# Side-chain replacements in a nanobody against a DUF7660 protein

A leucine on a helix, its hydrocarbon side chain set beside a lysine and a glutamine, marked the site studied on the DUF7660 domain-containing protein from Bacillaceae. The binder was a nanobody of 116 residues. The structures and binding effects described here, however plausible, were computed rather than measured.

Target sequence: MKFDEIEAKVHSKEDLLQFIKLLKVNYLENEQEWENTSIDTFLDGMEAWTNDTDLLTEEATWSTFAKILYAGSRYE

Starting nanobody: QLQLVESGGGLVQAGGSMRLSCAASGSINADIVGWHRQAPGKQRELVAAIANGFTVYDDSVKGRFTISRDNTKNTVYLQMNSLKVEDTAVYYCARITTSGRVTYYWGQGTQVTVSS

Structure prediction before any mutation:
Amino acid sequence: MKFDEIEAKVHSKEDLLQFIKLLKVNYLENEQEWENTSIDTFLDGMEAWTNDTDLLTEEATWSTFAKILYAGSRYE
Amino acid sequence: QLQLVESGGGLVQAGGSMRLSCAASGSINADIVGWHRQAPGKQRELVAAIANGFTVYDDSVKGRFTISRDNTKNTVYLQMNSLKVEDTAVYYCARITTSGRVTYYWGQGTQVTVSS
Repeated sequence: MKFDEIEAKVHSKEDLLQFIKLLKVNYLENEQEWENTSIDTFLDGMEAWTNDTDLLTEEATWSTFAKILYAGSRYE
Repeated sequence: QLQLVESGGGLVQAGGSMRLSCAASGSINADIVGWHRQAPGKQRELVAAIANGFTVYDDSVKGRFTISRDNTKNTVYLQMNSLKVEDTAVYYCARITTSGRVTYYWGQGTQVTVSS
């Protein structure tokens, strides 16, 4: 698990930008760890996790974006 | 041109520790810096990367290796503990830019040899 500190690390626009950069590198370096490697399955993972999760609050934060993006890469 | 120079490699016995350094000739504070390794006959693989406050690790080194940055020295470190023979490789420091295409700017590499 390569992005196990998202909640602790993503608190600003700048943090989210760094997370996205690293997610791009992760795809190129470690695609075999991704459950969802096409745009439609990536979007499907984001939808499914957003529907299923108990971790989201009523207000979105910068970390909310990072969690959903990570779910796109990993969640089935 | 920004230069990257790796140092700290050498011979170490299994179970031992070693610290690699990647010294940059200028500021790398806004950059992603990665440590990659290439074992004989294998492809180069990412071991760890640091971007601002974020770190990522390959699963094979989690809990044993730690990447860190000293912004005052423009230097990135890889602390390697509990070394295994399979960690034997040439270790490369890379500056990684992601604006548009992902692009790698490599150092020259430093040999790490772990003996049983």

Residues were numbered sequentially along each chain, not by an antibody scheme. Each candidate carried replacements in the parent sequence, meaning the best nanobody up to that point.

1. A51L/N52Y/F54Y/T98Q enlarged side chains in the CDR2 and CDR3 loops. A51 had touched target L22, N52 target Q18, and T98 target K21 and K24, while F54 had covered target K9, V10, D15, Q18, F19 and L22. With these replacements, the binder likely ranked far below the parent sequence. No reliable pose emerged, so crowding was only a possible explanation.

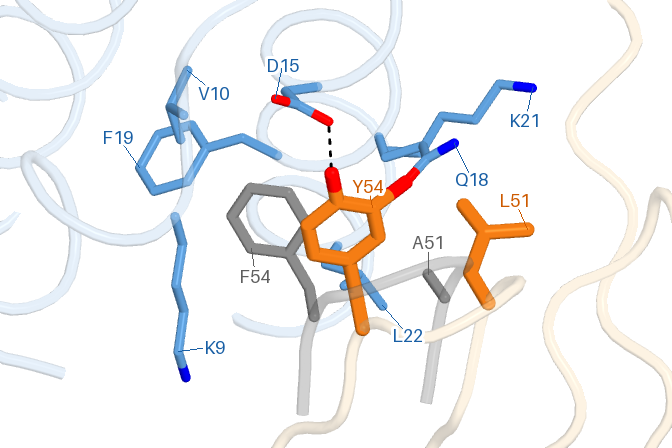
F54Y and A51L are shown by target Q18, F19 and L22, with old side chains gray, new ones orange and target residues blue. Here and below, any dashes link polar atoms that lie close in one sampled model; the discussion ignores those that don't recur across predictions.

2. T98S/Y104F trimmed the threonine resting on target K21 and the tyrosine hydrogen-bonded to target E29. Predicted affinity went down. The complex could not be modelled with confidence, but serine lacks threonine's methyl group and phenylalanine lacks tyrosine's hydroxyl, and either loss could have mattered.

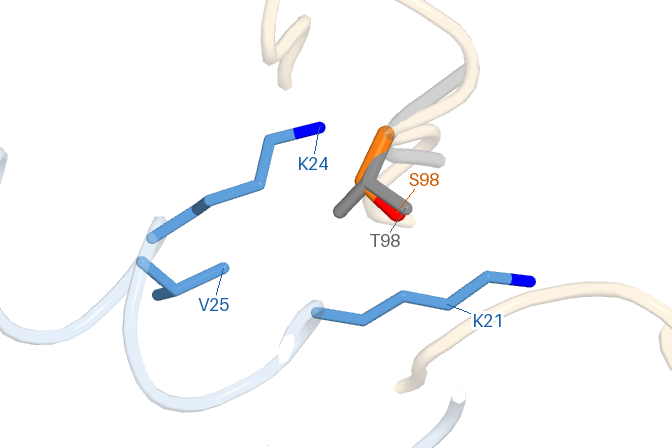
T98S is shown with target K21, K24 and V25.

3. G53Y/D58S/T98Q/V102I altered G53 and D58, which had no lasting contacts, along with T98 on target K21 and V102 on target L28. Here the replacements lowered predicted binding. The binder could not be placed reliably, and the cause remained open.

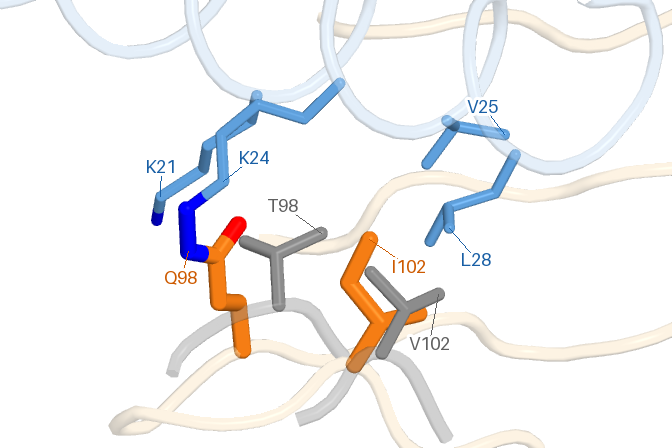
V102I and T98Q are shown with target K21, K24, V25 and L28.

4. I32M replaced a CDR1 isoleucine that lay against target K21 and L22. The change seemed to help predicted binding, and this candidate became the parent sequence. Methionine kept those contacts and reached target V25, perhaps because its flexible chain settled more easily along the helix. Elsewhere, binder F54 left target F19, and binder V56 moved from target F3 to I6.

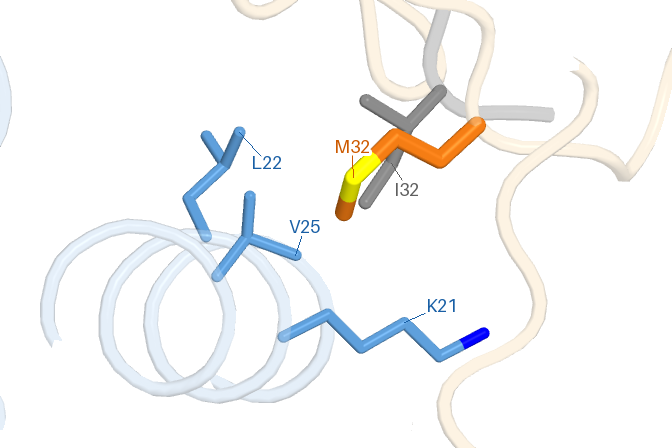
I32M is shown with target K21, L22 and V25.

5. M32F/F54M exchanged the methionine on target K21, L22 and V25 and the phenylalanine spanning target I6, K9, V10, D15, Q18 and L22. The variant was predicted to bind worse. F32 lost target V25, M54 kept only target Q18 and L22, and binder A51 and V56 also lost contacts. Poorer packing at either replaced position could have been responsible.

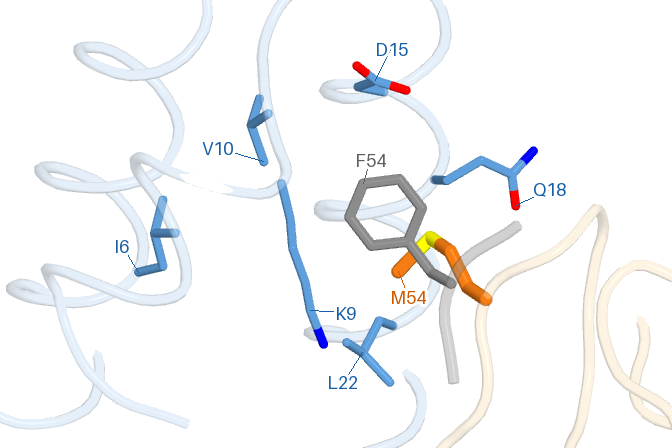
F54M is shown with target I6, K9, Q18 and L22.

6. F54L alone removed the ring from that same broad patch. With F54L, the binder likely ranked alongside the parent sequence, which was retained. Leucine touched target I6, Q18, F19 and L22 and gave up target K9, V10 and D15. Covering the hydrophobic center of the patch apparently sufficed.

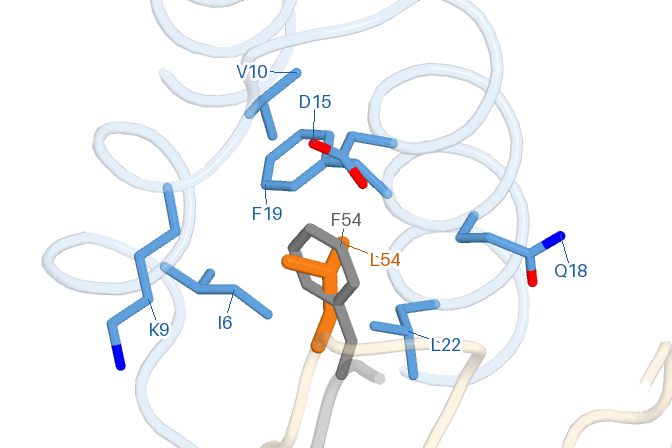
F54L is shown with target I6, Q18, F19 and L22.

7. N52G/F54L repeated that replacement and also removed the asparagine side chain lying on target Q18. Predicted affinity went up, and both replacements were carried forward. G52 only grazed target Q18, L54 sat on target Q18, F19 and L22, and binder V56 regained target F3. Since F54L alone had been neutral, the gain pointed to N52G, at least alongside leucine. Glycine may have let the loop turn with less strain.

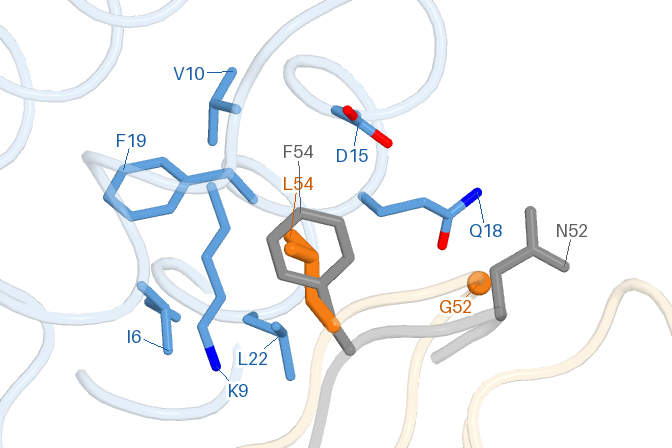
F54L and N52G are shown with target Q18, F19 and L22.

8. A51Y/G52H/G100V/Y104D changed A51 on target Q18 and L22, the glycines brushing target Q18 and K24, and the tyrosine bonded to target E29. Here the replacements lowered computed binding. The binder took a different pose, with Y51 hydrogen-bonded to target N26 and N30, H52 against target V25 and E29, and D104 without a steady partner. The new contacts apparently did not repay the loss of the old arrangement.

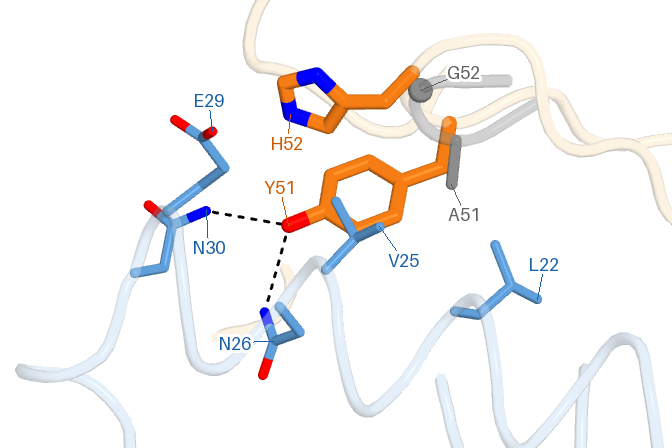
A51Y and G52H are shown with target L22, N26, E29 and N30, the old binder laid onto the new pose.

9. M32Y/D58W put aromatic rings in place of the methionine on target K21, L22 and V25 and an aspartate that scarcely reached target M1. The change seemed to hurt predicted binding. Y32 kept the methionine's partners and W58 met target N30, so the contacts alone did not explain the decline.

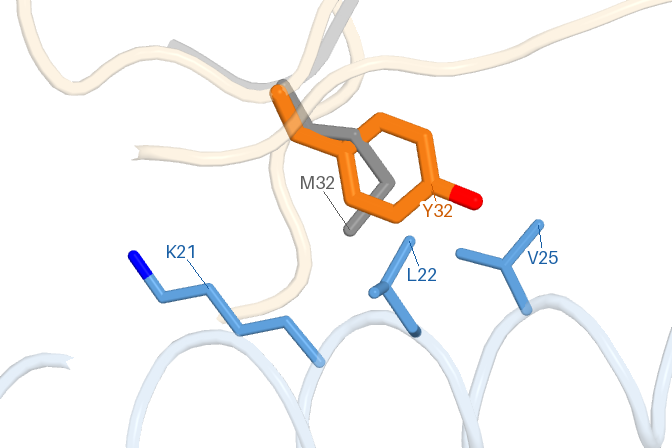
M32Y is shown with target K21, L22 and V25.

10. D58P replaced only that aspartate near target M1. The variant was expected to bind about equally well and was not kept. Proline stayed at the margin, while binder H36 gained packing against target E29 and binder D59 formed a salt bridge with target K2. Position 58 probably contributed little.

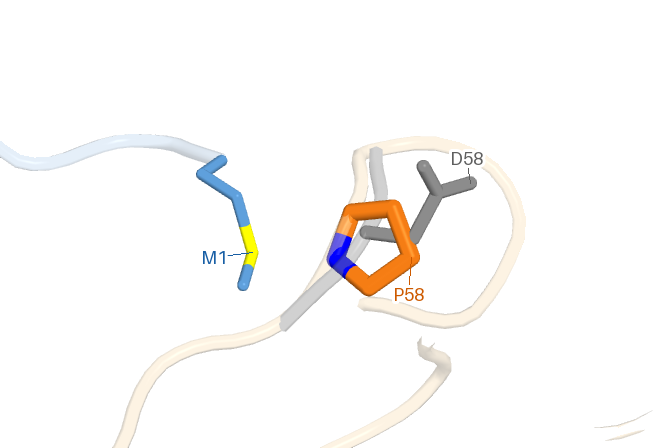
D58P is shown with target M1.

11. M32W/V56L enlarged the methionine on target K21, L22 and V25 and a valine nestled among target M1, F3, I6 and L22. With this pair, the binder likely ranked far below the parent sequence. W32 retained only target L22, and L56 traded target M1, F3 and I6 for N26. A salt bridge from binder K62 to target E5 also disappeared. Added bulk may have kept the surfaces from closing together.

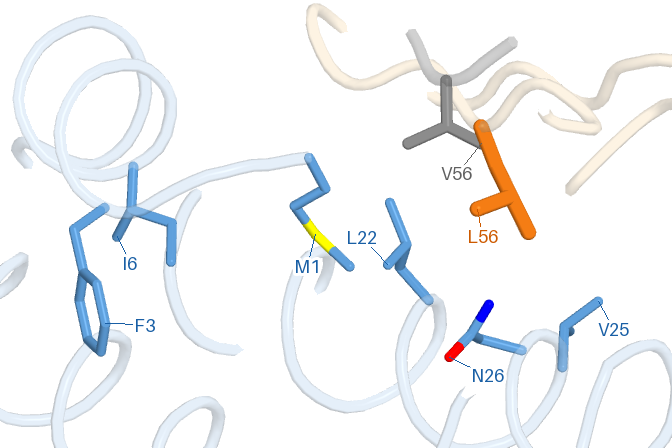
V56L is shown with target M1, F3, I6, L22 and N26.

12. T55F/D58M made two peripheral residues, which had skimmed target I6 and M1 respectively, more hydrophobic. Predicted affinity stayed about the same, and the parent sequence stood. Both new side chains made the same glancing contacts, suggesting that their added nonpolar surface had nowhere to be buried.

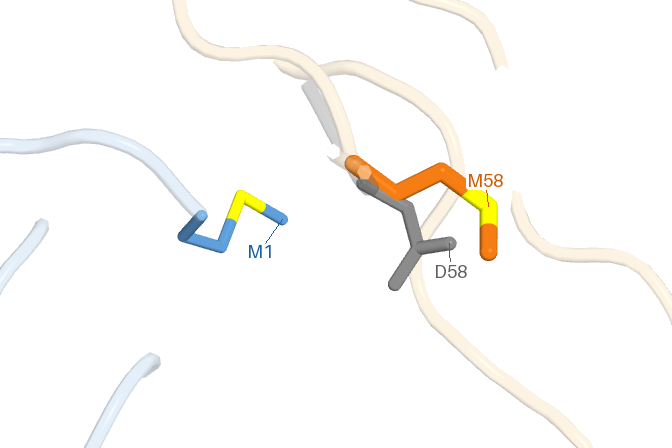
D58M is shown with target M1.

13. T55H/Y104S replaced the threonine near target I6 and the tyrosine bonded to target E29. Here the pair sharply lowered predicted binding, and no dependable pose was found. Because position 55 had tolerated phenylalanine, Y104S was the likelier cause. Serine has a hydroxyl but was probably too short to bring it to the glutamate.

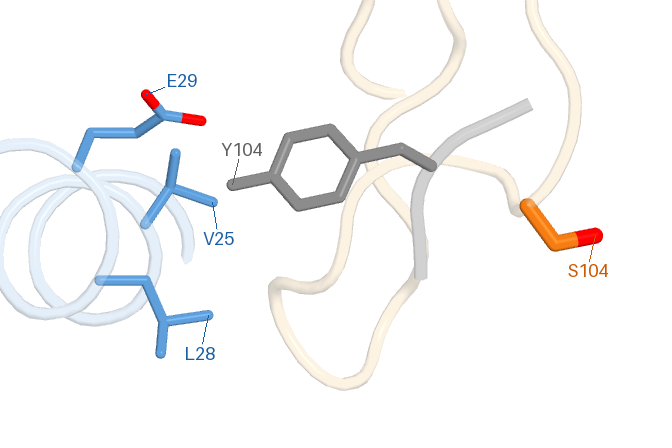
Y104S is shown with target V25, L28 and E29, the variant laid onto the earlier design's pose.

14. A49V/V56M/I96W/Y104N altered light contacts from A49 to target L22 and from I96 to target V25, the seat of V56 among target M1, F3, I6 and L22, and the bond from Y104 to target E29. The change seemed to hurt predicted binding greatly. V49 and W96 pressed more closely on their partners, but M56 lost target F3 and I6, N104 held nothing steadily, and binder V102 left target L28. These losses presumably outweighed the new packing.

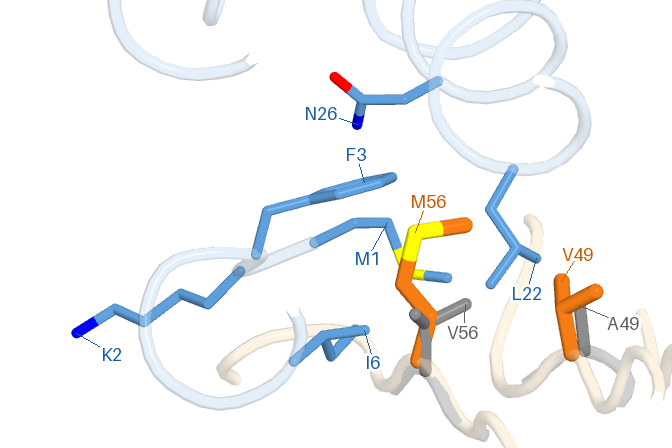
V56M and A49V are shown with target M1, F3, I6 and L22.

15. Y104D changed only the tyrosine that donated a hydrogen bond to target E29. The variant was predicted to bind far worse. No trustworthy pose resulted, but the single replacement isolated the importance of this position. Aspartate lacks tyrosine's reach and donor group, and its negative charge may also have repelled the glutamate.

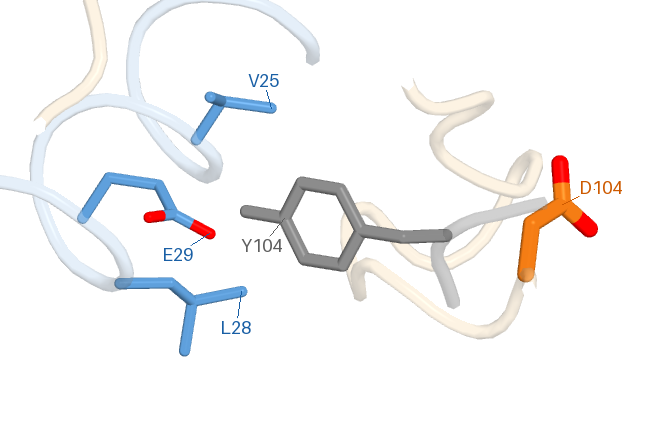
Y104D is shown with target V25, L28 and E29.

16. L54Y replaced the leucine on target Q18, F19 and L22. With L54Y, the binder likely ranked far below the parent sequence. Tyrosine formed hydrogen bonds to target D15 and the backbone of target K9, but it lost target F19, and the salt bridge from binder K62 to target E5 broke. Since phenylalanine had matched leucine earlier, the hydroxyl was a likelier burden than the ring. Its new bonds may not have covered the cost of shedding water and shifting the loop.

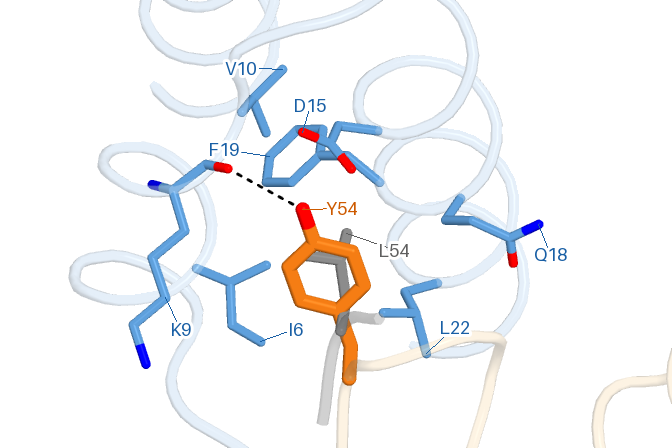
L54Y is shown with target K9, D15, Q18, F19 and L22.

17. M32V/Y57H/T97L/G100P shortened the methionine on target K21, L22 and V25 and changed three outlying residues. Y57 had grazed target M1 and K2, G100 had grazed target K24, and T97 had no steady partner. Predicted affinity went up, and all four replacements entered the parent sequence. V32 touched only target K21, H57 remained marginal, and L97 and P100 made no lasting contact. However, binder A30 gained a backbone hydrogen bond to target K21, and binder I96 settled onto target V25. The loops may have seated better, though no single replacement could be credited.

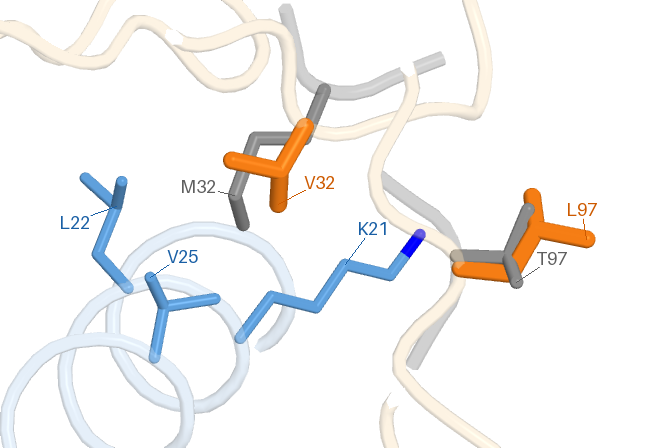
M32V and T97L are shown with target K21, L22 and V25.

18. A30E replaced the alanine that made the backbone hydrogen bond to target K21. Here the replacement kept predicted binding steady and was not adopted. Glutamate preserved that bond but formed no salt bridge with the lysine, consistent with a contact that did not depend on the binder's side chain.

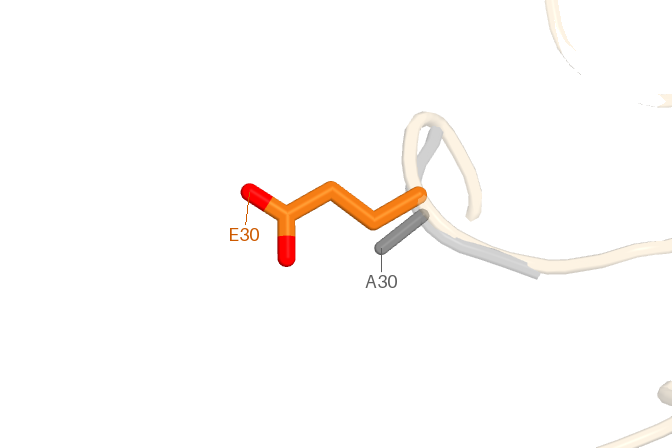
A30E is shown with no target residue near enough to be drawn.

The best design overall was candidate 17, which differed from the start by I32V/N52G/F54L/Y57H/T97L/G100P. It ranked far above the starting nanobody in predicted binding, and its interface was modelled with moderate confidence.

Final nanobody: QLQLVESGGGLVQAGGSMRLSCAASGSINADVVGWHRQAPGKQRELVAAIAGGLTVHDDSVKGRFTISRDNTKNTVYLQMNSLKVEDTAVYYCARILTSPRVTYYWGQGTQVTVSS

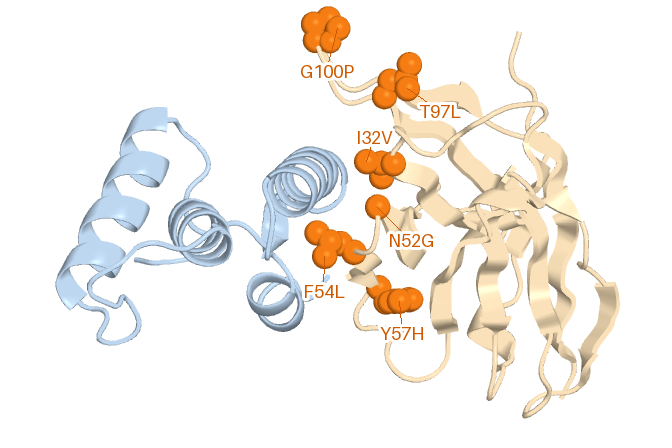
The whole final complex is shown with the target pale blue, the binder pale orange and side chains that differ from the start as orange spheres.

For this target, the predictions favored compact hydrophobic side chains around target L22: alanine at binder position 51, leucine or phenylalanine at 54, and valine at 56, which also reached target M1 and F3. Glycine was favored at 52 alongside L54. At 32, facing target K21, the preferred designs carried methionine or valine. In CDR3, I96, T98 and V102 lay against target V25, K21 and L28, and binder Y104 joined H36 in hydrogen bonding to target E29. Salt bridges from binder D59 and K62 to target K2 and E5 completed the rim, while binder positions 30, 55 and 58 accepted some replacements without benefit.

The predictions argued most directly against tyrosine at 54 and aspartate at 104. Every candidate that gave up Y104 ranked lower, as did those with an aromatic residue at 32 or a larger one at 51 or 56, although these bulkier residues were tried only in combination. The favored binder laid small or medium nonpolar side chains against the target's helices and kept a tyrosine within reach of target E29.